# A minibinder for the ribonuclease P protein, mutation by mutation

The starting design is a helical minibinder of 88 residues, modelled against the ribonuclease P protein component from Cytophagales. All structures and outcomes here come from computation, and none from experiment.

Target: MKKTFKKAERLHKKKLIEELFSKGSYFYLPPFKVYYSVSSEVETNQMLVSVPKKIFKKAVERNKLKRRTREAYRNHKHLLLNNNKFLIGYIYTAKKLVTYDPIERAVLSSIQKLVRESINE

Starting design: QSLLERQYREVFDASERLLENGGFEEDAREFIRALAKIDDPEKQTEMFDVDFSLLEDFGITEEQAKVVIEELSKSDSPNLRKLARETQ

Folding the sequences together gives this model.
């Protein structure tokens, strides 16, 4: 089965990625470092997830963590109901392979934090 | 930080060519050369980790990944050479 629907929500344009990491803000929410910025140039919220090869040598492990993170985002992204759209980067920073539940809690908490900050603007 | 913005743009421009061009080894050298221009070792490492993860998402083969890591091991940057050893 092709994953074309998921690609539409992935942050992949180099200008936007450069903007996120050079100008964006970040906070730590284990197991992630979370980068974010607000963009007026996109029509949907976009996210990427990065799992360093130096921490997990096997691609199957890195892909498992990426898939879990994307699944958690898909389940909670509906909470991002603001006019401005977010660019979000989840960078895995833990040295151990974390199970789904801590990943989901961190993703949910990150979304709630972003919503709170957009209201206070 | 307009210098850092230009450095990051150069890195992501180079990695995009890895997905589009047939001259993969030469494009990998350019990608690693762009990374080496970033002065801060932590930012240098973070940008490699992020961009390599994106390349994997966009479907580079295991053979292509090995070429990228080989070029990383040949870098003039001591930090990138260390990262290659940690990543291999």
């Amino acid at each position: 089965m092709k994953k074309t629907f998921k690609k539409a929500e992935r942050l992949h344009k180099k200008k936007l990625i450069e903007e996120l990491f050079s100008k964006g803000s970040y906070f730590y929410l284990p197991p992630f470092k979370v980068y974010y910025s607000v963009s007026s140039e996109v029509e949907t919220n976009q996210m990427l997830v990065s799992v360093p090869k130096k921490i997990f040598k096997k691609a199957v492990e890195r892909n498992k963590l990426k898939r879990r993170t994307r699944e958690a985002y898909r389940n909670h992204k509906h909470l991002l109901l603001n006019n401005n759209k977010f660019l979000i980067g989840y960078i895995y920073t833990a040295k151990k392979l974390v199970t789904y539940d801590p990943i989901e809690r961190a993703v949910l908490s990150s979304i709630q934090k972003l919503v709170r900050e957009s209201i206070n603007e | 930080q307009s210098l850092l913005e230009r450095q990051y743009r150069e890195v992501f421009d180079a990695s995009e060519r890895l997905l589009e061009n047939g001259g993969f080894e030469e494009d990998a050298r350019e990608f690693i050369r762009a990374l080496a221009k970033i002065d801060d070792p932590e930012k240098q490492t973070e940008m490699f980790d992020v961009d390599f993860s994106l390349l994997e998402d966009f479907g580079i083969t295991e053979e292509q990944a090995k070429v990228v890591i080989e070029e990383l091991s040949k870098s003039d940057s001591p930090n990138l050479r260390k990262l290659a050893r940690e990543t291999q």

Binder helix 1 lays Y8 and F12 against the target helix bearing I17, E18, F21 and S22. Binder helix 3 adds M47, V50 and L54 to that patch, while its acidic E46, D49, E56 and D57 pair with the target's lysines and arginines. The binder's C-terminal end meets the target loop carrying K53 and K57.

Each variant is made from, and compared with, the best design so far, called the incumbent.

## 1. V50→A and E86→D

With V50→A and E86→D, predicted affinity is far lower. In the incumbent, V50 packs against the target's F21 and I91, and E86 makes a backbone hydrogen bond to target K57. The variant has no reliable pose. Alanine may leave a hydrophobic gap, although the mutations are not tested separately here.

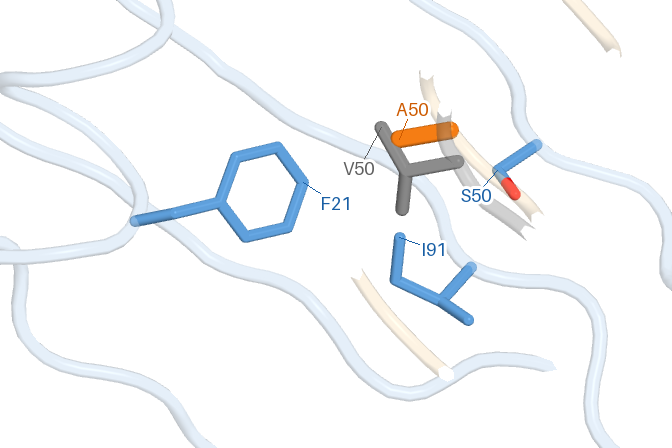
V50→A near target F21, S50 and I91, with the old side chain gray, the new one orange and target residues blue. These views use one predicted model apiece and draw its polar contacts as dashes; the text counts only contacts that most of the models share.

## 2. R9→E and E56→Q

The variant carrying R9→E and E56→Q is predicted to bind worse. Position 9 still touches target E18, but now sets one negative charge beside another. At 56, a salt bridge to target R62 becomes a neutral hydrogen bond. Either electrostatic change could explain the loss.

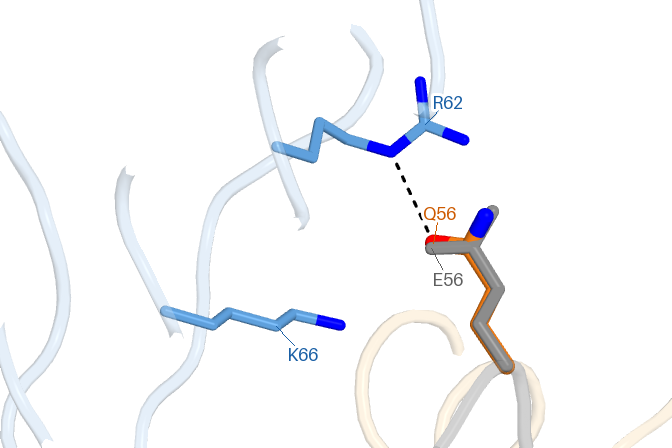
E56→Q with target R62 and K66.

## 3. T45→D and T87→S

T45→D and T87→S raise predicted affinity, and both are carried forward. Threonine 45 only grazed target K54, whereas aspartate forms a salt bridge with it. Serine 87 keeps threonine's packing and backbone hydrogen bond with target K53. Binder L83 and E86 also settle against K54, while D49 gives up its bridge to that lysine and contact with target I91 is lost. The gain may reflect this rearrangement as a whole.

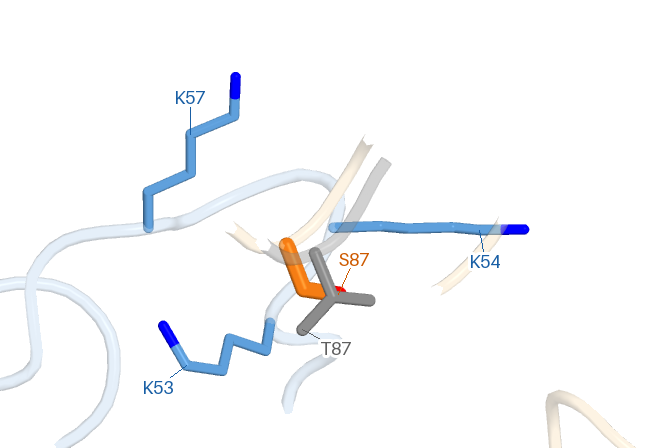
T87→S beside target K53, K54 and K57.

## 4. E5→V, E56→A and E86→R

Predicted affinity drops sharply with E5→V, E56→A and E86→R, and no dependable pose emerges. E5 had paired with target K23, and E56 with target R62 and K66. Those bridges become impossible, and arginine brings positive charge where E86 rested on target K54. Removing acids opposite so basic a surface is a plausible cause.

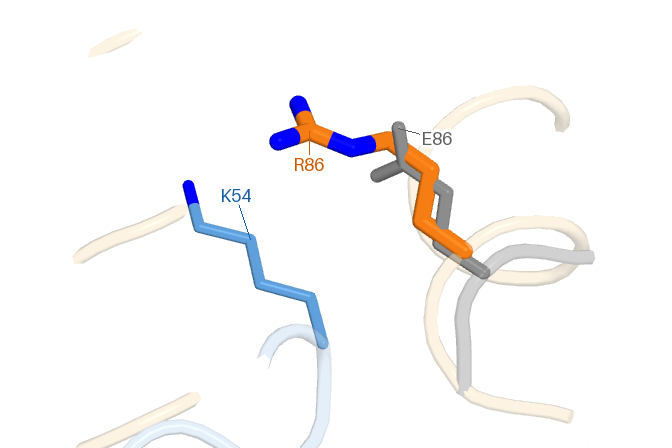
E86→R next to target K54.

## 5. Y8→H, E16→R and E86→D

Y8→H, E16→R and E86→D leave predicted affinity about the same, so the incumbent stays. Histidine preserves ring packing on target F21 and S22 and adds a hydrogen bond to S22. Arginine 16 trades a salt bridge with target K14 for a hydrogen bond to the backbone of target H12. Aspartate 86 still touches target K54. Its apparent tolerance here points toward V50→A as the trouble in variant 1, though the backgrounds differ.

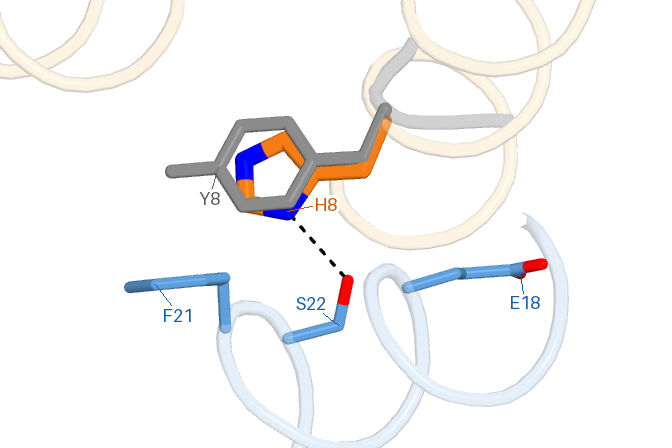
Y8→H facing target E18, F21 and S22.

## 6. F24→L

With F24→L alone, predicted affinity increases, and this variant becomes the incumbent. Neither side chain at this loop position makes lasting contact with the target, so contacts do not explain the gain. An effect on the binder's own fold is possible.

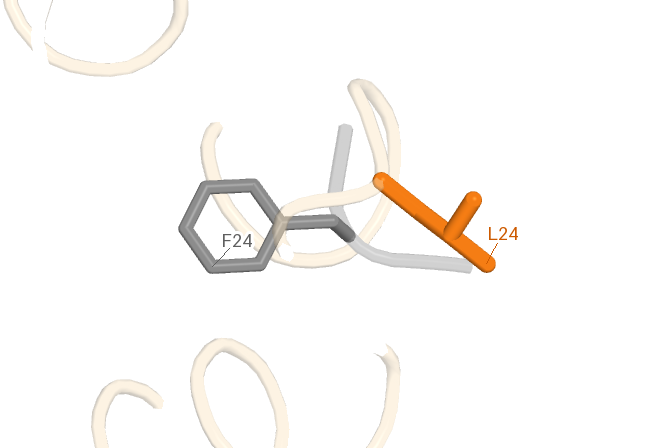
F24→L, with no target residue near enough to draw.

## 7. D45→Q, E46→Y and D49→F

Combining D45→Q, E46→Y and D49→F gives a variant predicted to bind much worse, with no trustworthy placement. D45 had bridged to target K54, E46 had engaged target K33 and Y35, and D49 had lain against target S50 and P52. Helix 3 loses considerable negative charge and gains bulky rings, either of which might unseat it.

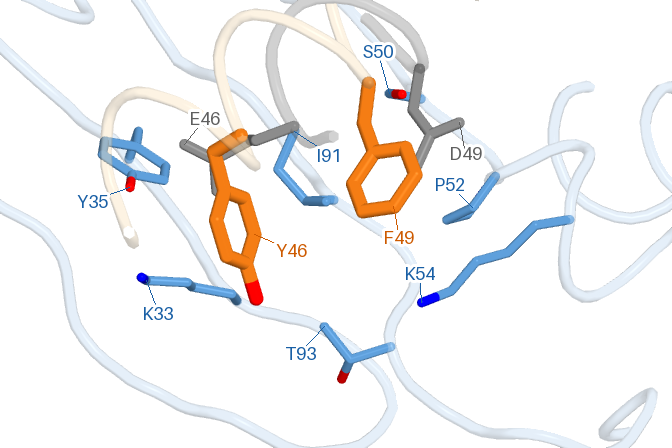
E46→Y and D49→F among target K33, Y35, S50, P52 and K54.

## 8. E16→P and E56→Q

For E16→P with E56→Q, predicted affinity is much lower. The binding mode becomes uncertain, and neutral residues cannot reproduce the salt bridges from E16 to target K14 or from E56 to target R62 and K66. Proline also lacks the amide hydrogen that a helix needs, which may be why this loss exceeds that of variant 2.

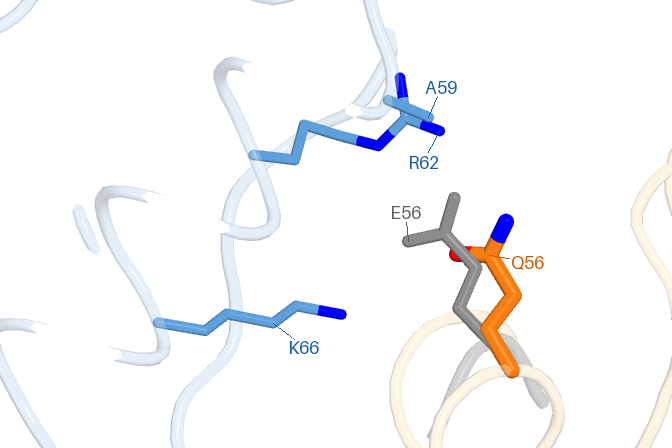
E56→Q near target A59, R62 and K66.

## 9. E5→Y, D13→P and E46→K

E5→Y, D13→P and E46→K cause a large decrease in predicted affinity. Positions 5 and 13 lose their bridges to target K23 and K14, and binder E16 loses K14 too, consistent with proline disturbing helix 1. Lysine 46 touches target F21 and still hydrogen-bonds to target Y35, but cannot pair with the positive target K33.

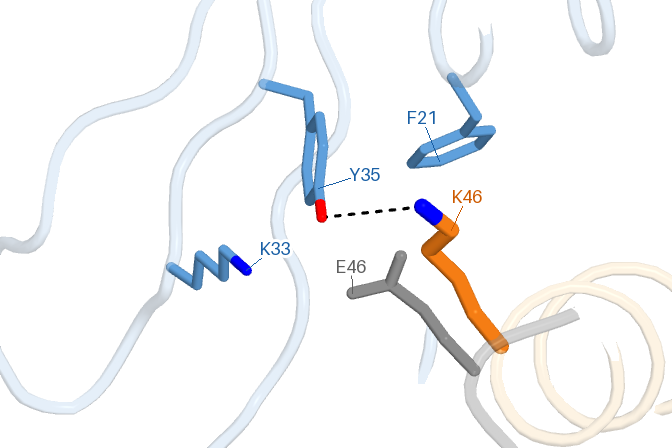
E46→K with target F21, K33 and Y35.

## 10. S77→D

The single mutation S77→D is predicted to bind worse. This loop position has no persistent target contact before or after, leaving the result unexplained at the interface. Extra negative charge evidently does not help everywhere, even against a basic target.

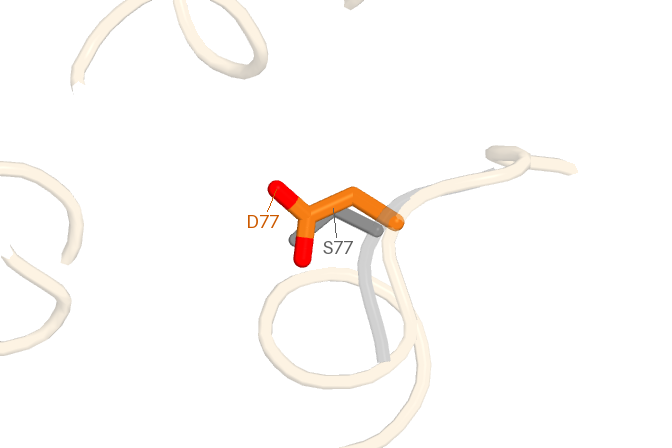
S77→D, with no target residue in drawing range.

## 11. Q1→M and R33→K

Predicted affinity is essentially unchanged by Q1→M and R33→K, and neither is kept. Methionine at the binder's N-terminus just brushes target E18. Position 33, in helix 2, keeps its charge and stays clear of the target.

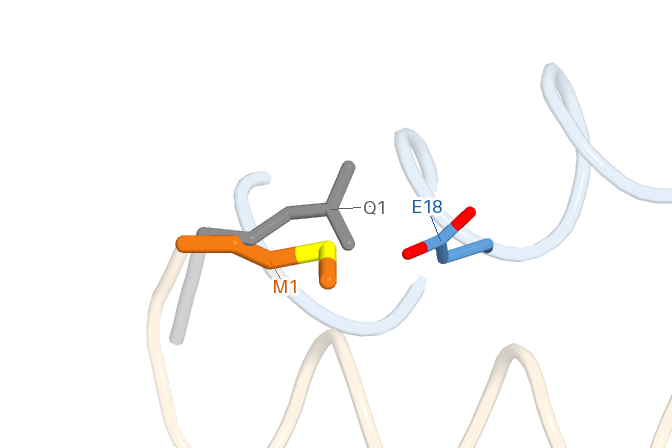
Q1→M near target E18.

## 12. E5→Q, D49→N and F58→K

With E5→Q, D49→N and F58→K, predicted affinity stays roughly level, and the incumbent remains. Glutamine 5 gives up the bridge to target K23 but also ends the repulsion with target E18, packing on E18 and S22. Asparagine 49 keeps its contacts with target S50 and P52 and adds a hydrogen bond to the backbone of target K53. Lysine 58 loses phenylalanine's contact with target H12. Gains and losses may cancel.

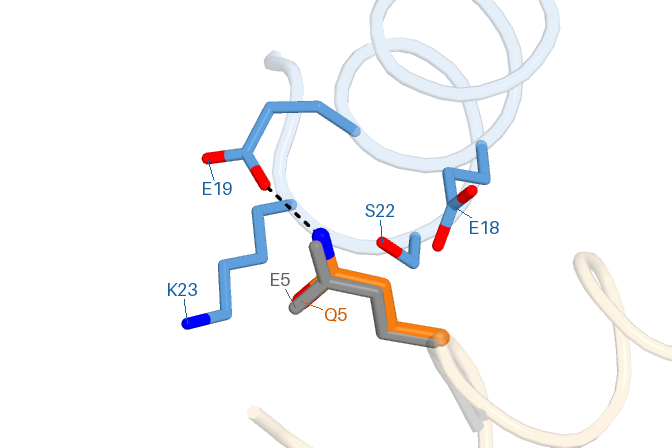
E5→Q among target E18, E19, S22 and K23.

## 13. R9→F and D13→W

R9→F and D13→W make predicted affinity fall steeply. In the incumbent, R9 pairs with target E18 and D13 with target K14. The new rings pack against those same residues but offer no countercharge, suggesting that aromatic bulk is a poor substitute on this charged stretch.

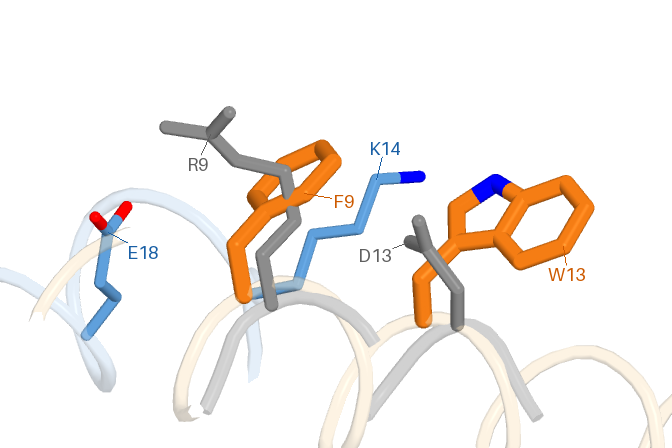
R9→F and D13→W against target K14 and E18.

## 14. E5→K and S53→L

The pair E5→K and S53→L is predicted to bind far worse, and no credible complex is obtained. Lysine puts positive charge where E5 paired with target K23. S53 had fitted against target S50, with hydrogen bonds involving target V51 and K66. Leucine has no hydroxyl and may be too large for that spot.

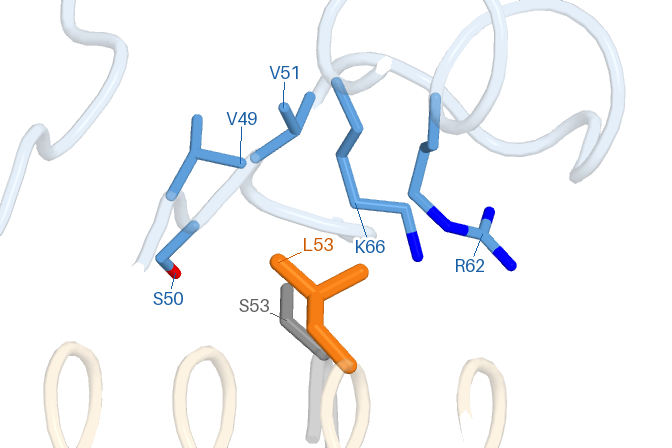
S53→L amid target V49, S50, V51, R62 and K66.

## 15. Y8→N, F52→L and S53→N

Predicted affinity decreases with Y8→N, F52→L and S53→N. Asparagine 8 hydrogen-bonds to target S22 but loses the packing on target F21 that histidine preserved. Leucine 52 still touches target K53, and asparagine 53 adds contacts around target S50, V51 and K66. These may fail to repay the lost ring at 8, or may themselves reflect crowding.

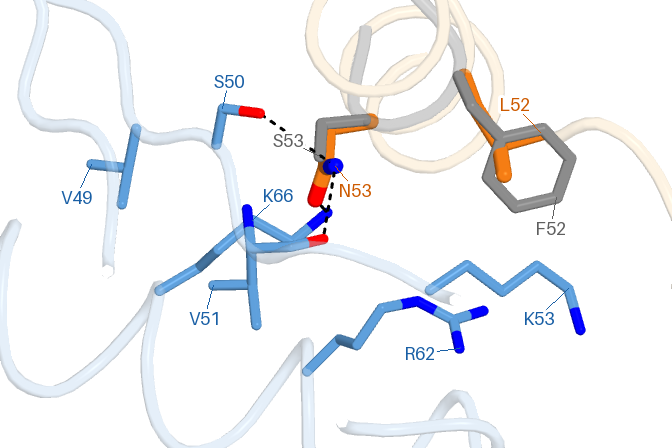
S53→N and F52→L with target S50, V51, K53 and K66.

## 16. E46→D

E46→D alone lowers predicted affinity greatly and leaves the pose unresolved. Glutamate formed a salt bridge with target K33 while packing on and hydrogen-bonding to target Y35. Aspartate has the same charge but is one methylene shorter, so reach probably matters. Together with the tyrosine and lysine variants, this suggests that the site needs both length and negative charge.

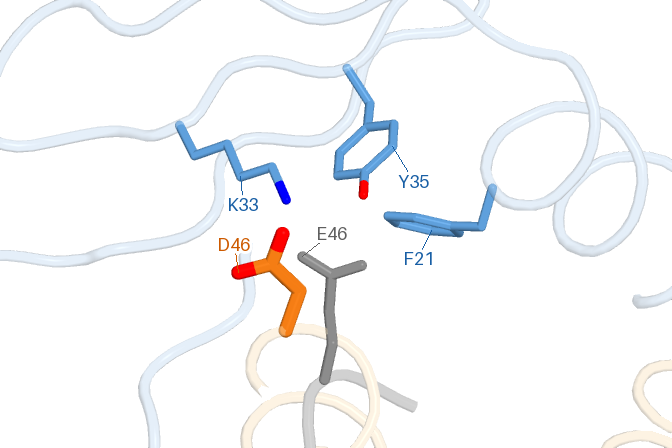
E46→D laid onto the earlier design's pose, with target F21, K33 and Y35.

## 17. E5→Q, S15→A and D51→N

The variant with E5→Q, S15→A and D51→N is predicted to bind better and takes over as incumbent. Glutamine 5 packs on target S22 and K23, giving up the salt bridge but shedding the repulsion with target E18. Positions 15 and 51 make no stable target contact, though alanine may steady helix 1. E5→Q also appeared in the unchanged variant 12, so it cannot be credited alone.

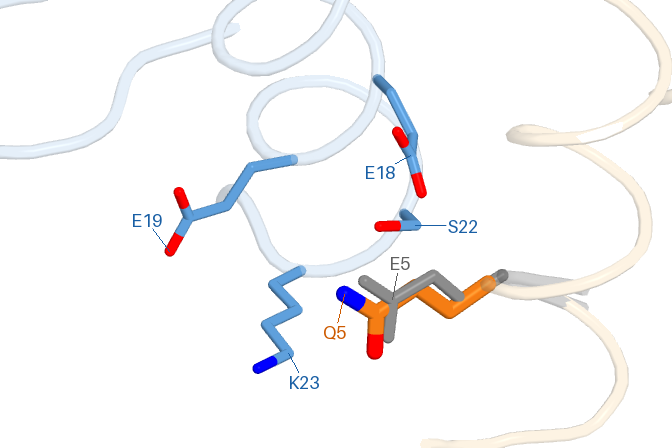
E5→Q beside target E18, E19, S22 and K23.

## 18. F52→K, L54→Y and E56→M

After F52→K, L54→Y and E56→M, predicted affinity is far lower, with no convincing docked arrangement. Lysine brings like charge to where F52 lay on target K53, tyrosine enlarges the residue that fitted against target I17, and methionine cannot bridge to target R62 and K66. Any of these could contribute.

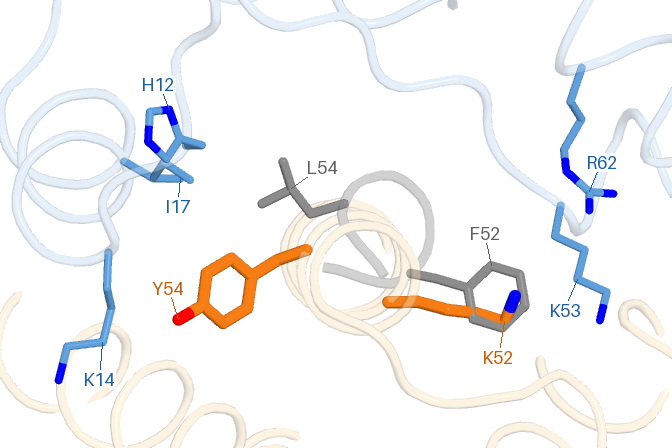
L54→Y and F52→K near target H12, K14, I17, K53 and R62.

## 19. E16→L and S53→Q

E16→L and S53→Q bring a large drop in predicted affinity. Position 16 shifts from target K14 to target R10. Glutamine 53 hydrogen-bonds along target V49, S50 and V51, but binder D49 loses its backbone bond to S50 and binder E56 its bridge to target K66. New salt bridges elsewhere do not compensate. The longer side chain may displace helix 3.

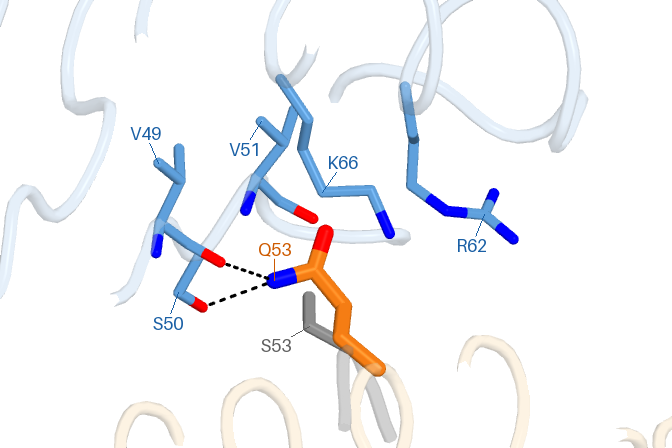
S53→Q with target V49, S50, V51, R62 and K66.

## The final design

The best design is variant 17, which carries E5→Q, S15→A, F24→L, T45→D, D51→N and T87→S. It is predicted to bind far better than the start, with a confidently modelled interface.

Final design: QSLLQRQYREVFDAAERLLENGGLEEDAREFIRALAKIDDPEKQDEMFDVNFSLLEDFGITEEQAKVVIEELSKSDSPNLRKLARESQ

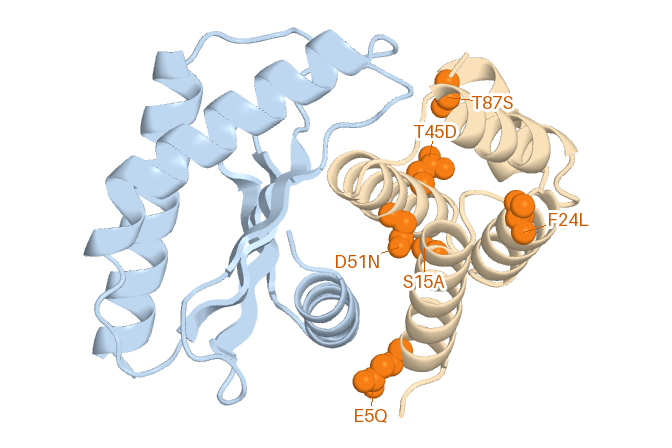
The final complex, with the target pale blue, the binder pale orange and side chains that differ from the start as orange spheres.

## What this target wants

The predictions favor a hydrophobic center: a ring at binder position 8, with F12, M47, V50 and L54, covering the target's I17 and F21. Around it they favor well-placed acids. Glutamate at 46, for target K33 and Y35, has the most direct support. E56 and D57 meet target R62, K66 and R70, and D45 meets target K54, though the evidence for D45 and E56 comes from combined mutations and D57 is never varied.

Small, polar serine appears to suit position 53, since every variant with something larger there fares worse. Neutral glutamine suits position 5, between target E18 and K23. Leucine is favored at 24, away from the interface.

The predictions argue against shortening E46, removing the charge at 56, putting proline in helix 1, exchanging the charged residues at 9 and 13 for aromatic ones, and placing aspartate at 77.